# Side-chain swaps in a nanobody against a small peptidoglycan-associated lipoprotein

The target was a small peptidoglycan-associated lipoprotein from Bacillaceae.

Target sequence: MKSFRFLLLASFMILTVSCSKTKAADDLMLDSSQKQVIFFTDESDYQNEAPYYDAIIELKKEFPDEMKKMKVITAAKAKKYYSTFELKGCPAILVLHQNRITAKVNGDASKDKIIEPLSKALRTGT

Starting nanobody, numbered sequentially along the chain: EVQLVESGGGLVQPGGSLRLSCAASDYTSRFWRMGWYRQAPGKGREFVAAIDRFLDTEYADSVKGRFTISRDNSKNTVYLQMNSLRAEDTAVYYCAAASLSDPDELYWGQGTQVTVSS

Here is the predicted structure of the unmutated complex.
Amino acid sequence: MKSFRFLLLASFMILTVSCSKTKAADDLMLDSSQKQVIFFTDESDYQNEAPYYDAIIELKKEFPDEMKKMKVITAAKAKKYYSTFELKGCPAILVLHQNRITAKVNGDASKDKIIEPLSKALRTGT
Amino acid sequence: EVQLVESGGGLVQPGGSLRLSCAASDYTSRFWRMGWYRQAPGKGREFVAAIDRFLDTEYADSVKGRFTISRDNSKNTVYLQMNSLRAEDTAVYYCAAASLSDPDELYWGQGTQVTVSS
Repeated sequence: MKSFRFLLLASFMILTVSCSKTKAADDLMLDSSQKQVIFFTDESDYQNEAPYYDAIIELKKEFPDEMKKMKVITAAKAKKYYSTFELKGCPAILVLHQNRITAKVNGDASKDKIIEPLSKALRTGT
Repeated sequence: EVQLVESGGGLVQPGGSLRLSCAASDYTSRFWRMGWYRQAPGKGREFVAAIDRFLDTEYADSVKGRFTISRDNSKNTVYLQMNSLRAEDTAVYYCAAASLSDPDELYWGQGTQVTVSS
């Protein structure tokens, strides 16, 4: 490989470093052909996050296969994804399909305001 | 900083039942996965059952169908219903808990004695 072509590859790697959120998303090992639920949680803040847990328990009843694959990200690890997924912090839950966010709830929300958009995204055939 | 408080141990005849409880004492519960281990005299601790905050459960083969773990997230409490008890279930039962961020670092209660004897 020519040195300038490899320098362009190194510049490409620098771009990926400057887009560190992209590499952090790769650590999730996402399969873009499948719907992926991701829950971002501050474990120490359950009182404020209880509606999300209640919603997830109900969603698991209707969508067991999709929710079994749900990835859960703790607050300490969640910070590197805030820019990538346009999050304000924990709690947050989102559905990814074909590299698109098809549902997102972030911050204070009732159980039903979490279930409604996630159920819609999980029922949609595409 | 976090305390796990077990209750419900005792003496019971073979075929009997007991219900163990374990409450986590802190208000900012970090415990993703809670469960039970047991230790018979002269043996190592062995896994019994666990449950996470989404109520997904896991059981040791030796207790499947006889023991049921459940969890009340609002009370930060886990329960172990033990039915059809056998002499080999005699042990000190320990509540155990782990955070999601560090699942291999277990927090332990002080244990509660279960004795199954005729």

All structures and binding effects described here were predicted by computation, not measured.

## Trial 1: F54L

The predicted effect of F54L on binding was favorable. In the binder's CDR2, F54 had lain against target F39, Y53, I56, K60, M70 and V72. Leucine kept the helix residues Y53 and I56, and its backbone hydrogen-bonded to K60. The smaller hydrophobic side chain may have seated the loop better despite touching less surface. This variant became the running best.

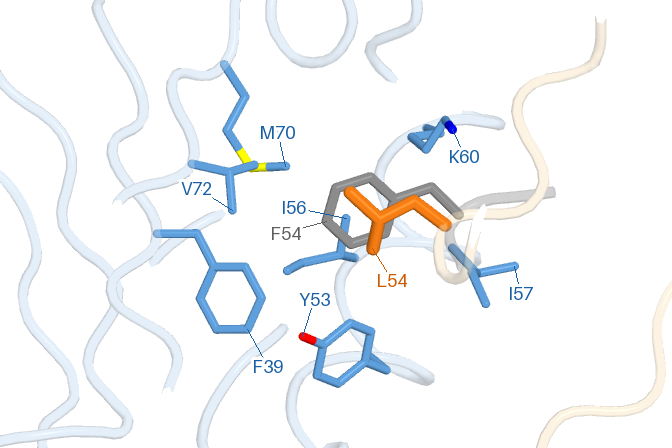
F54L beside target F39, Y53, I56, K60, M70 and V72, with the old side chain gray, the new one orange and target residues blue. Here and below, any dashes link polar atoms that lie close in one sampled model; the text follows the consensus of the predictions, so the two can differ.

## Trial 2: S99D

Relative to the running best, S99D was predicted to bind worse. The CDR3 serine had only grazed E43, in a target loop. Aspartate put a negative charge near that glutamate, so repulsion was a plausible cause. Serine was retained.

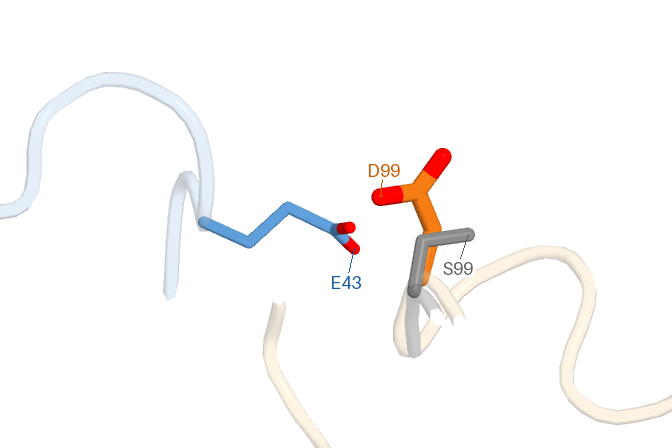
S99D near target E43.

## Trial 3: S99R

The modelled interaction between the target and the S99R variant was essentially unaffected. Although opposite in charge to target E43, arginine merely brushed it, as serine had. The swap was not kept.

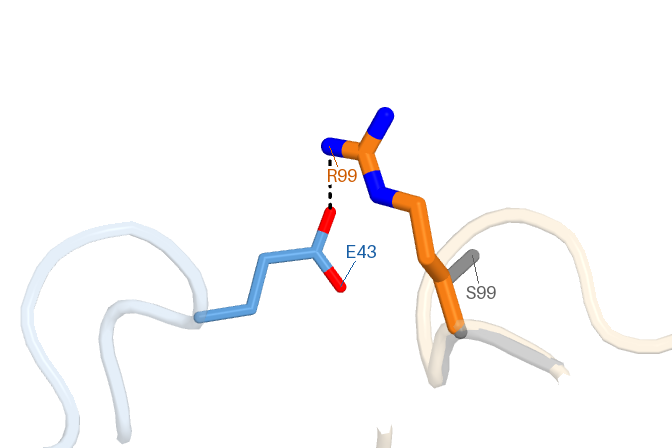
S99R near target E43.

## Trial 4: L55P

The computed effect of L55P on binding was strongly unfavorable. In CDR2, L55 had rested against I57 of the target helix, and the proline variant could not be placed reliably. Proline shortens the hydrophobic reach and restricts the backbone, either of which could have disturbed the loop. Leucine stayed.

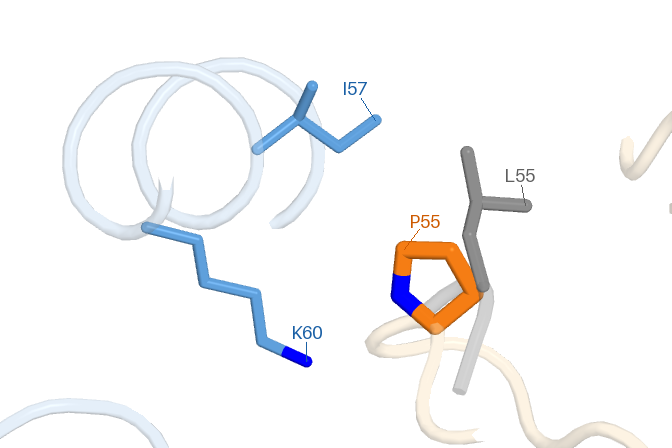
L55P with target I57 and K60.

## Trial 5: L100R

Compared with the running best, L100R was expected to bind better. The CDR3 leucine had touched target T74 and hydrogen-bonded through its backbone to E43. Arginine preserved both contacts, lay against target V72 and hydrogen-bonded to that residue's backbone. Its long stem and polar tip apparently suited a strand offering both nonpolar surface and an accessible backbone.

Binder S101 also gained a hydrogen bond to target T74, while binder R53 left target Y46 and engaged E43 and Y53 more closely. L100R joined F54L in the running best.

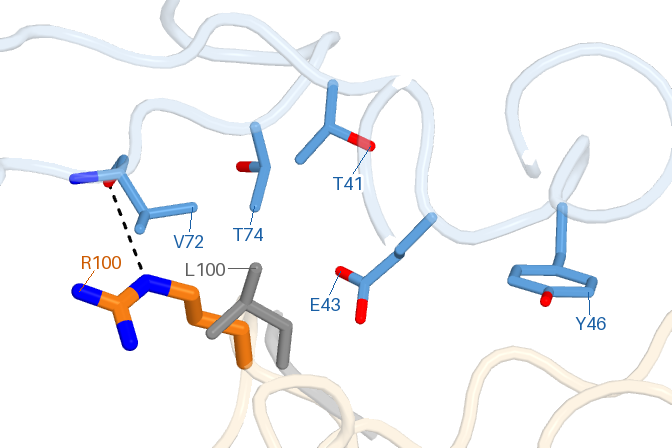
L100R among target T41, E43, Y46, V72 and T74.

## Trial 6: S29E+R53V

The predicted interaction between the target and the S29E+R53V variant suffered greatly. In CDR1, S29 had skimmed target E43, whereas glutamate found no lasting partner. In CDR2, valine still touched target Y53 but gave up arginine's hydrogen bonds to that tyrosine and to the E43 backbone. The binder shifted, and its R30 moved from target E43 and S44 to Y46.

Charge repulsion or the lost bonds could have contributed, but the swaps' effects could not be separated. Neither was kept.

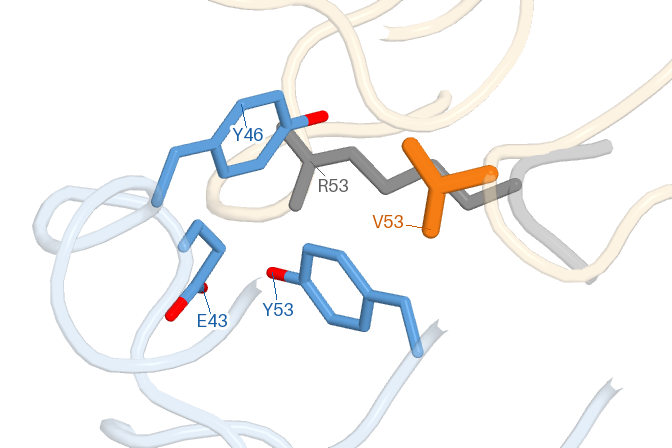
R53V with target E43, Y46 and Y53.

## Trial 7: S99R

On the design now carrying R100, S99R had a strongly unfavorable predicted effect on binding. Serine had made only slight contact with target E43, yet its replacement left no dependable model of the complex. The same swap had been neutral beside binder L100, so adding it to a design with both R53 and R100 may have crowded the positive charges. The running best stood.

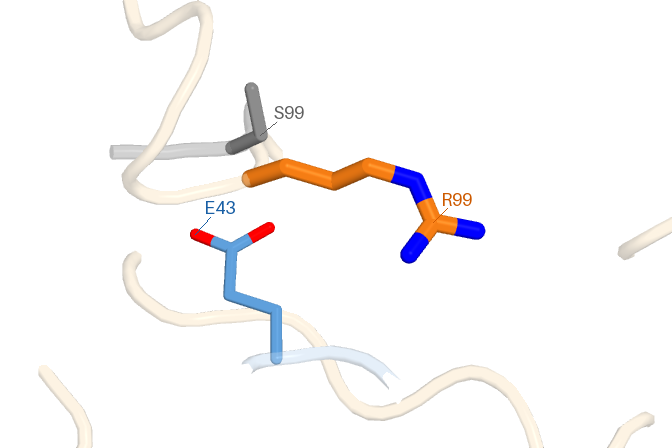
S99R beside target E43.

## Trial 8: D56I

Relative to the running best, D56I was predicted to bind far worse. The CDR2 aspartate had formed a salt bridge with K60 of the target helix. Isoleucine cannot pair with a charge, which may partly explain why no reliable binding arrangement emerged. Aspartate was retained.

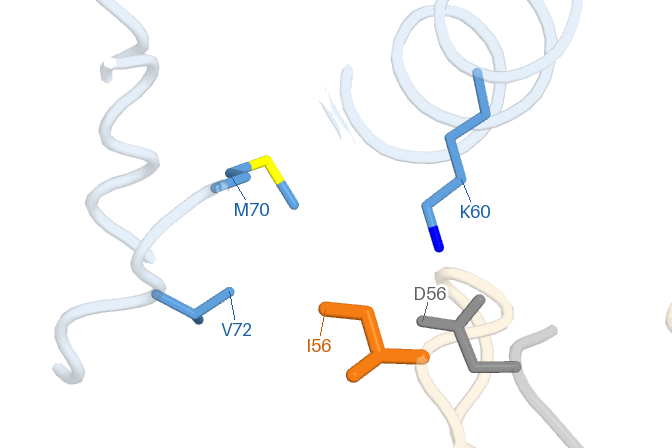
D56I with target K60, M70 and V72.

## Trial 9: R53V+S99R

The modelled interaction between the target and the R53V+S99R variant benefited. Valine again kept contact with target Y53 without arginine's hydrogen bonds, and R99 only grazed target E43. The gains appeared in CDR1: binder T28 and R30 made backbone-to-backbone hydrogen bonds with target Y46 and E43, respectively, and binder S29 settled against S44. Some side-chain contacts of binder R30 and W32 were lost.

Since S99R alone had fared badly on this background, its effect depended on position 53. Removing that arginine may have relieved crowding and let CDR1 approach the target loop. Both swaps entered the running best.

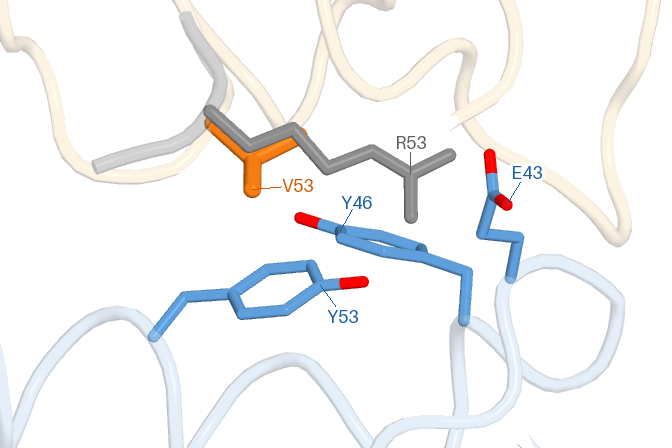
R53V beside target E43, Y46 and Y53.

## Trial 10: T28S

The computed effect of T28S on binding was strongly unfavorable. Serine preserved this CDR1 position's backbone bond with target Y46, but binder framework residues N73 and S74 lost their hydrogen bonds to that tyrosine. Threonine's methyl group may have helped align CDR1 with the framework. The swap was dropped.

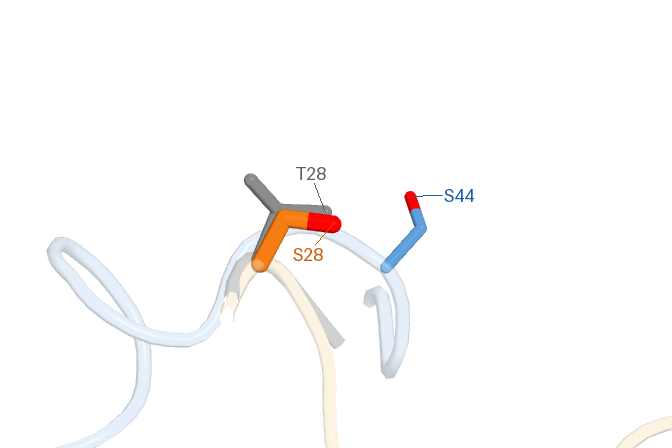
T28S near target S44.

## Trial 11: D56E

Against the running best, D56E was expected to bind much worse. Glutamate maintained the salt bridge to target K60, and binder R30 gained a hydrogen bond to Y46. However, binder T28 and N73 lost contacts with Y46, and binder S29 left target S44. Charge alone was not enough, and the longer side chain perhaps nudged the binder out of register. D56 remained.

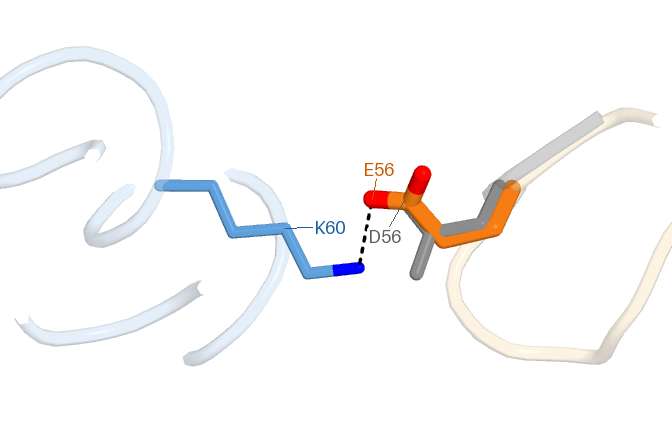
D56E with target K60.

## Trial 12: S101R

The predicted interaction between the target and the S101R variant suffered severely. Arginine kept the CDR3 serine's backbone hydrogen bond to target E43 but added no salt bridge. Binder T28 and R30 lost their backbone bonds to target Y46 and E43. Another positive charge beside binder R99 and R100 may have been hard to accommodate. Serine stayed.

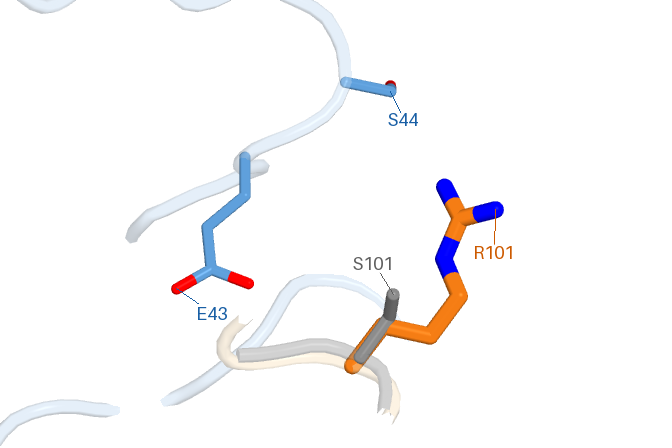
S101R near target E43 and S44, with the old binder superimposed on the new pose.

## Trial 13: R100Y

The modelled effect of R100Y on binding was strongly unfavorable. Arginine had stretched along target V72 and T74 while its backbone bonded to E43, but the tyrosine variant yielded no trustworthy placement. A rigid ring may have fitted poorly where the more flexible leucine and arginine had been accepted. R100 was retained.

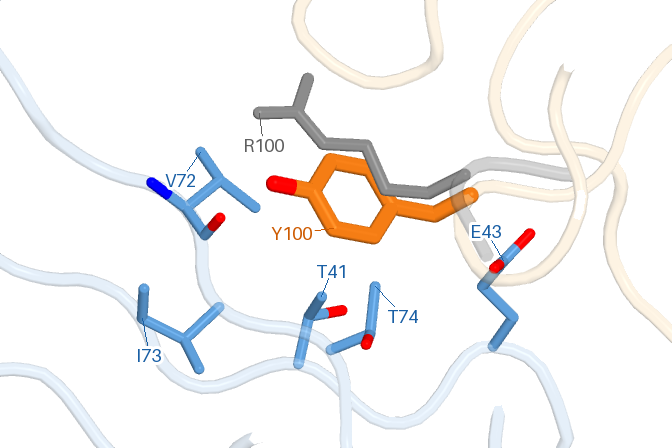
R100Y with target T41, E43, V72, I73 and T74, the variant superimposed on the earlier design's pose.

## Trial 14: D56Y

Relative to the running best, D56Y was predicted to bind far worse. Tyrosine exchanged the salt bridge for contacts with target K60, M67 and K68, including a hydrogen bond to the M67 backbone. Meanwhile, binder T28, S29 and R30 lost their hold on target Y46, S44 and E43. The new local contacts apparently came at the expense of CDR1, and the swap was discarded.

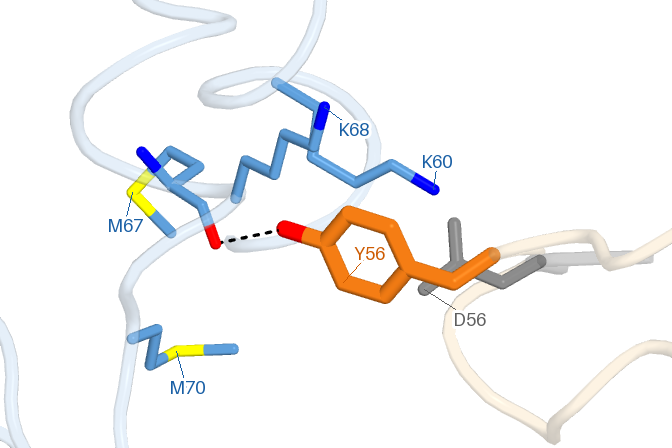
D56Y among target K60, M67, K68 and M70.

## Trial 15: S101Q

The computed interaction between the target and the S101Q variant was about unchanged. Glutamine lost serine's backbone bond to target E43 and only lightly touched E43, T74 and A76. Binder W32 gained contact with E43, possibly compensating. The position tolerated a larger neutral side chain, but serine was kept.

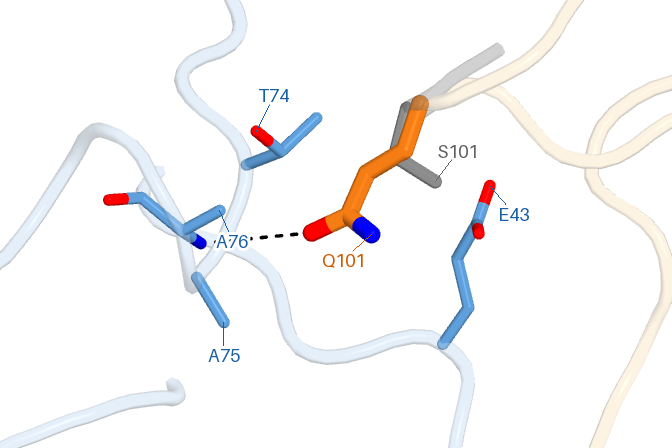
S101Q near target E43, T74, A75 and A76.

## Trial 16: R99K

The predicted effect of R99K on binding was strongly unfavorable. Both side chains were positive and merely brushed target E43, so their direct contacts did not explain the difference. Binder N73 and S74 lost their grip on target Y46, suggesting an indirect influence on how the binder sat. R99 stayed.

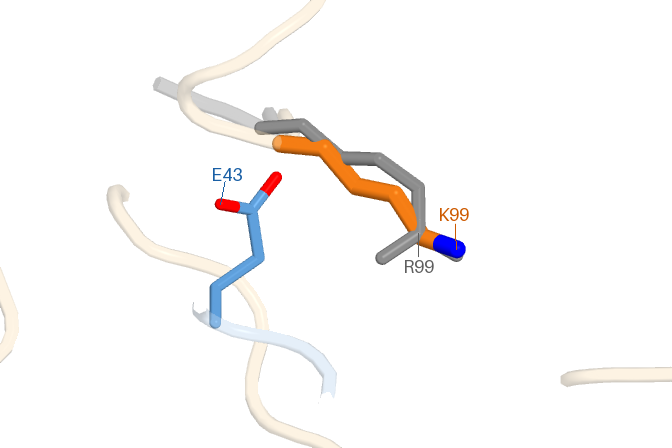
R99K near target E43.

## Trial 17: S29L+R30F

Compared with the running best, S29L+R30F was expected to bind much worse. In CDR1, leucine lost serine's contact with target S44. Phenylalanine lay against target E43 and Y46 but lacked arginine's backbone bond to E43. Binder T28 also lost its bond to Y46, and binder W32 traded target F39 and T41 for Y53. The hydrophobic pair seemed ill suited to this polar loop, though neither swap could be singled out. Both were dropped.

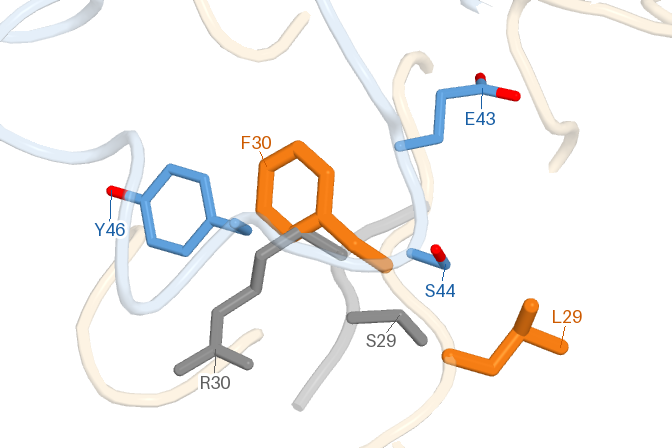
S29L+R30F with target E43, S44 and Y46.

## Trial 18: W32I

The modelled interaction between the target and the W32I variant suffered greatly. The CDR1 tryptophan had covered target strand residues F39, T41 and V72, with a backbone hydrogen bond to E43. Isoleucine touched Y46 instead, the binder moved, and its residues 28 to 30 lost contacts. The broad indole ring had probably anchored the loop. W32 was retained.

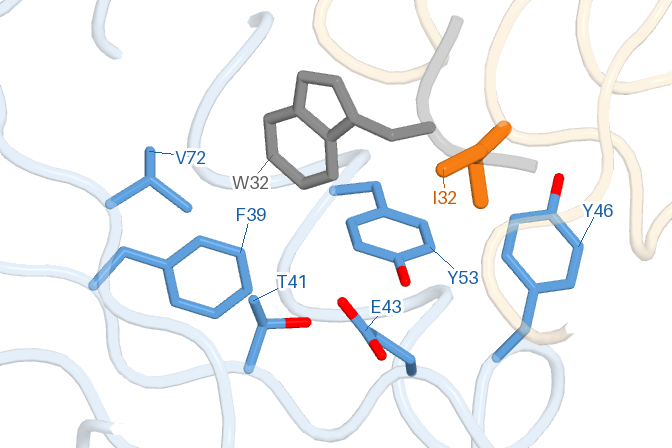
W32I among target F39, T41, E43, Y46, Y53 and V72.

## The final design

The best design overall carried R53V+F54L+S99R+L100R. It was predicted to bind far better than the starting nanobody, with a confidently modelled interface.

Final sequence: EVQLVESGGGLVQPGGSLRLSCAASDYTSRFWRMGWYRQAPGKGREFVAAIDVLLDTEYADSVKGRFTISRDNSKNTVYLQMNSLRAEDTAVYYCAAARRSDPDELYWGQGTQVTVSS

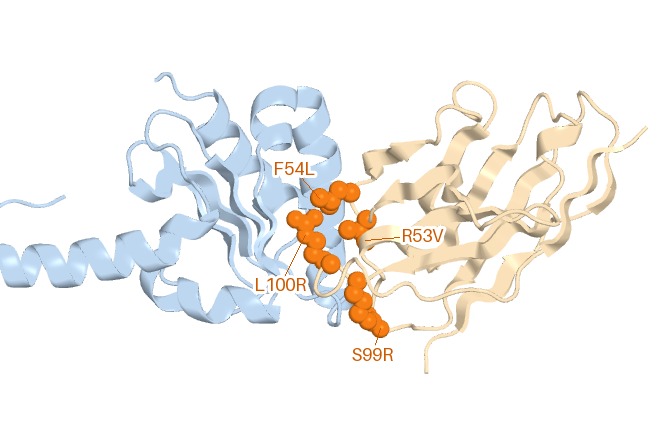
The whole final complex, with the target pale blue, the binder pale orange and side chains that differ from the start as orange spheres.

## What this target wants from a binder

Along the target helix, the predictions favored modest hydrophobic side chains, with binder V53, L54 and L55 against target Y53, I56 and I57. They also favored a short acidic residue, binder D56, opposite K60. On the strands, they favored the broad ring of binder W32 over F39, T41 and V72, and the flexible R100 along V72 and T74.

Around target E43, S44 and Y46, backbone alignment appeared central. The preferred binder kept T28, S29 and R30, supported by framework N73 and S74, with a neutral polar residue at 101. Arginine at 99 was favored only together with valine at 53.

The predictions argued against aspartate at binder position 99, proline at 55, tyrosine at 100, arginine at 101, isoleucine at 32 and a hydrophobic pair at 29 and 30. Every replacement tried for D56 was disfavored. Even the conservative swaps T28S, D56E and R99K carried large predicted costs, each accompanied by lost contacts with target Y46.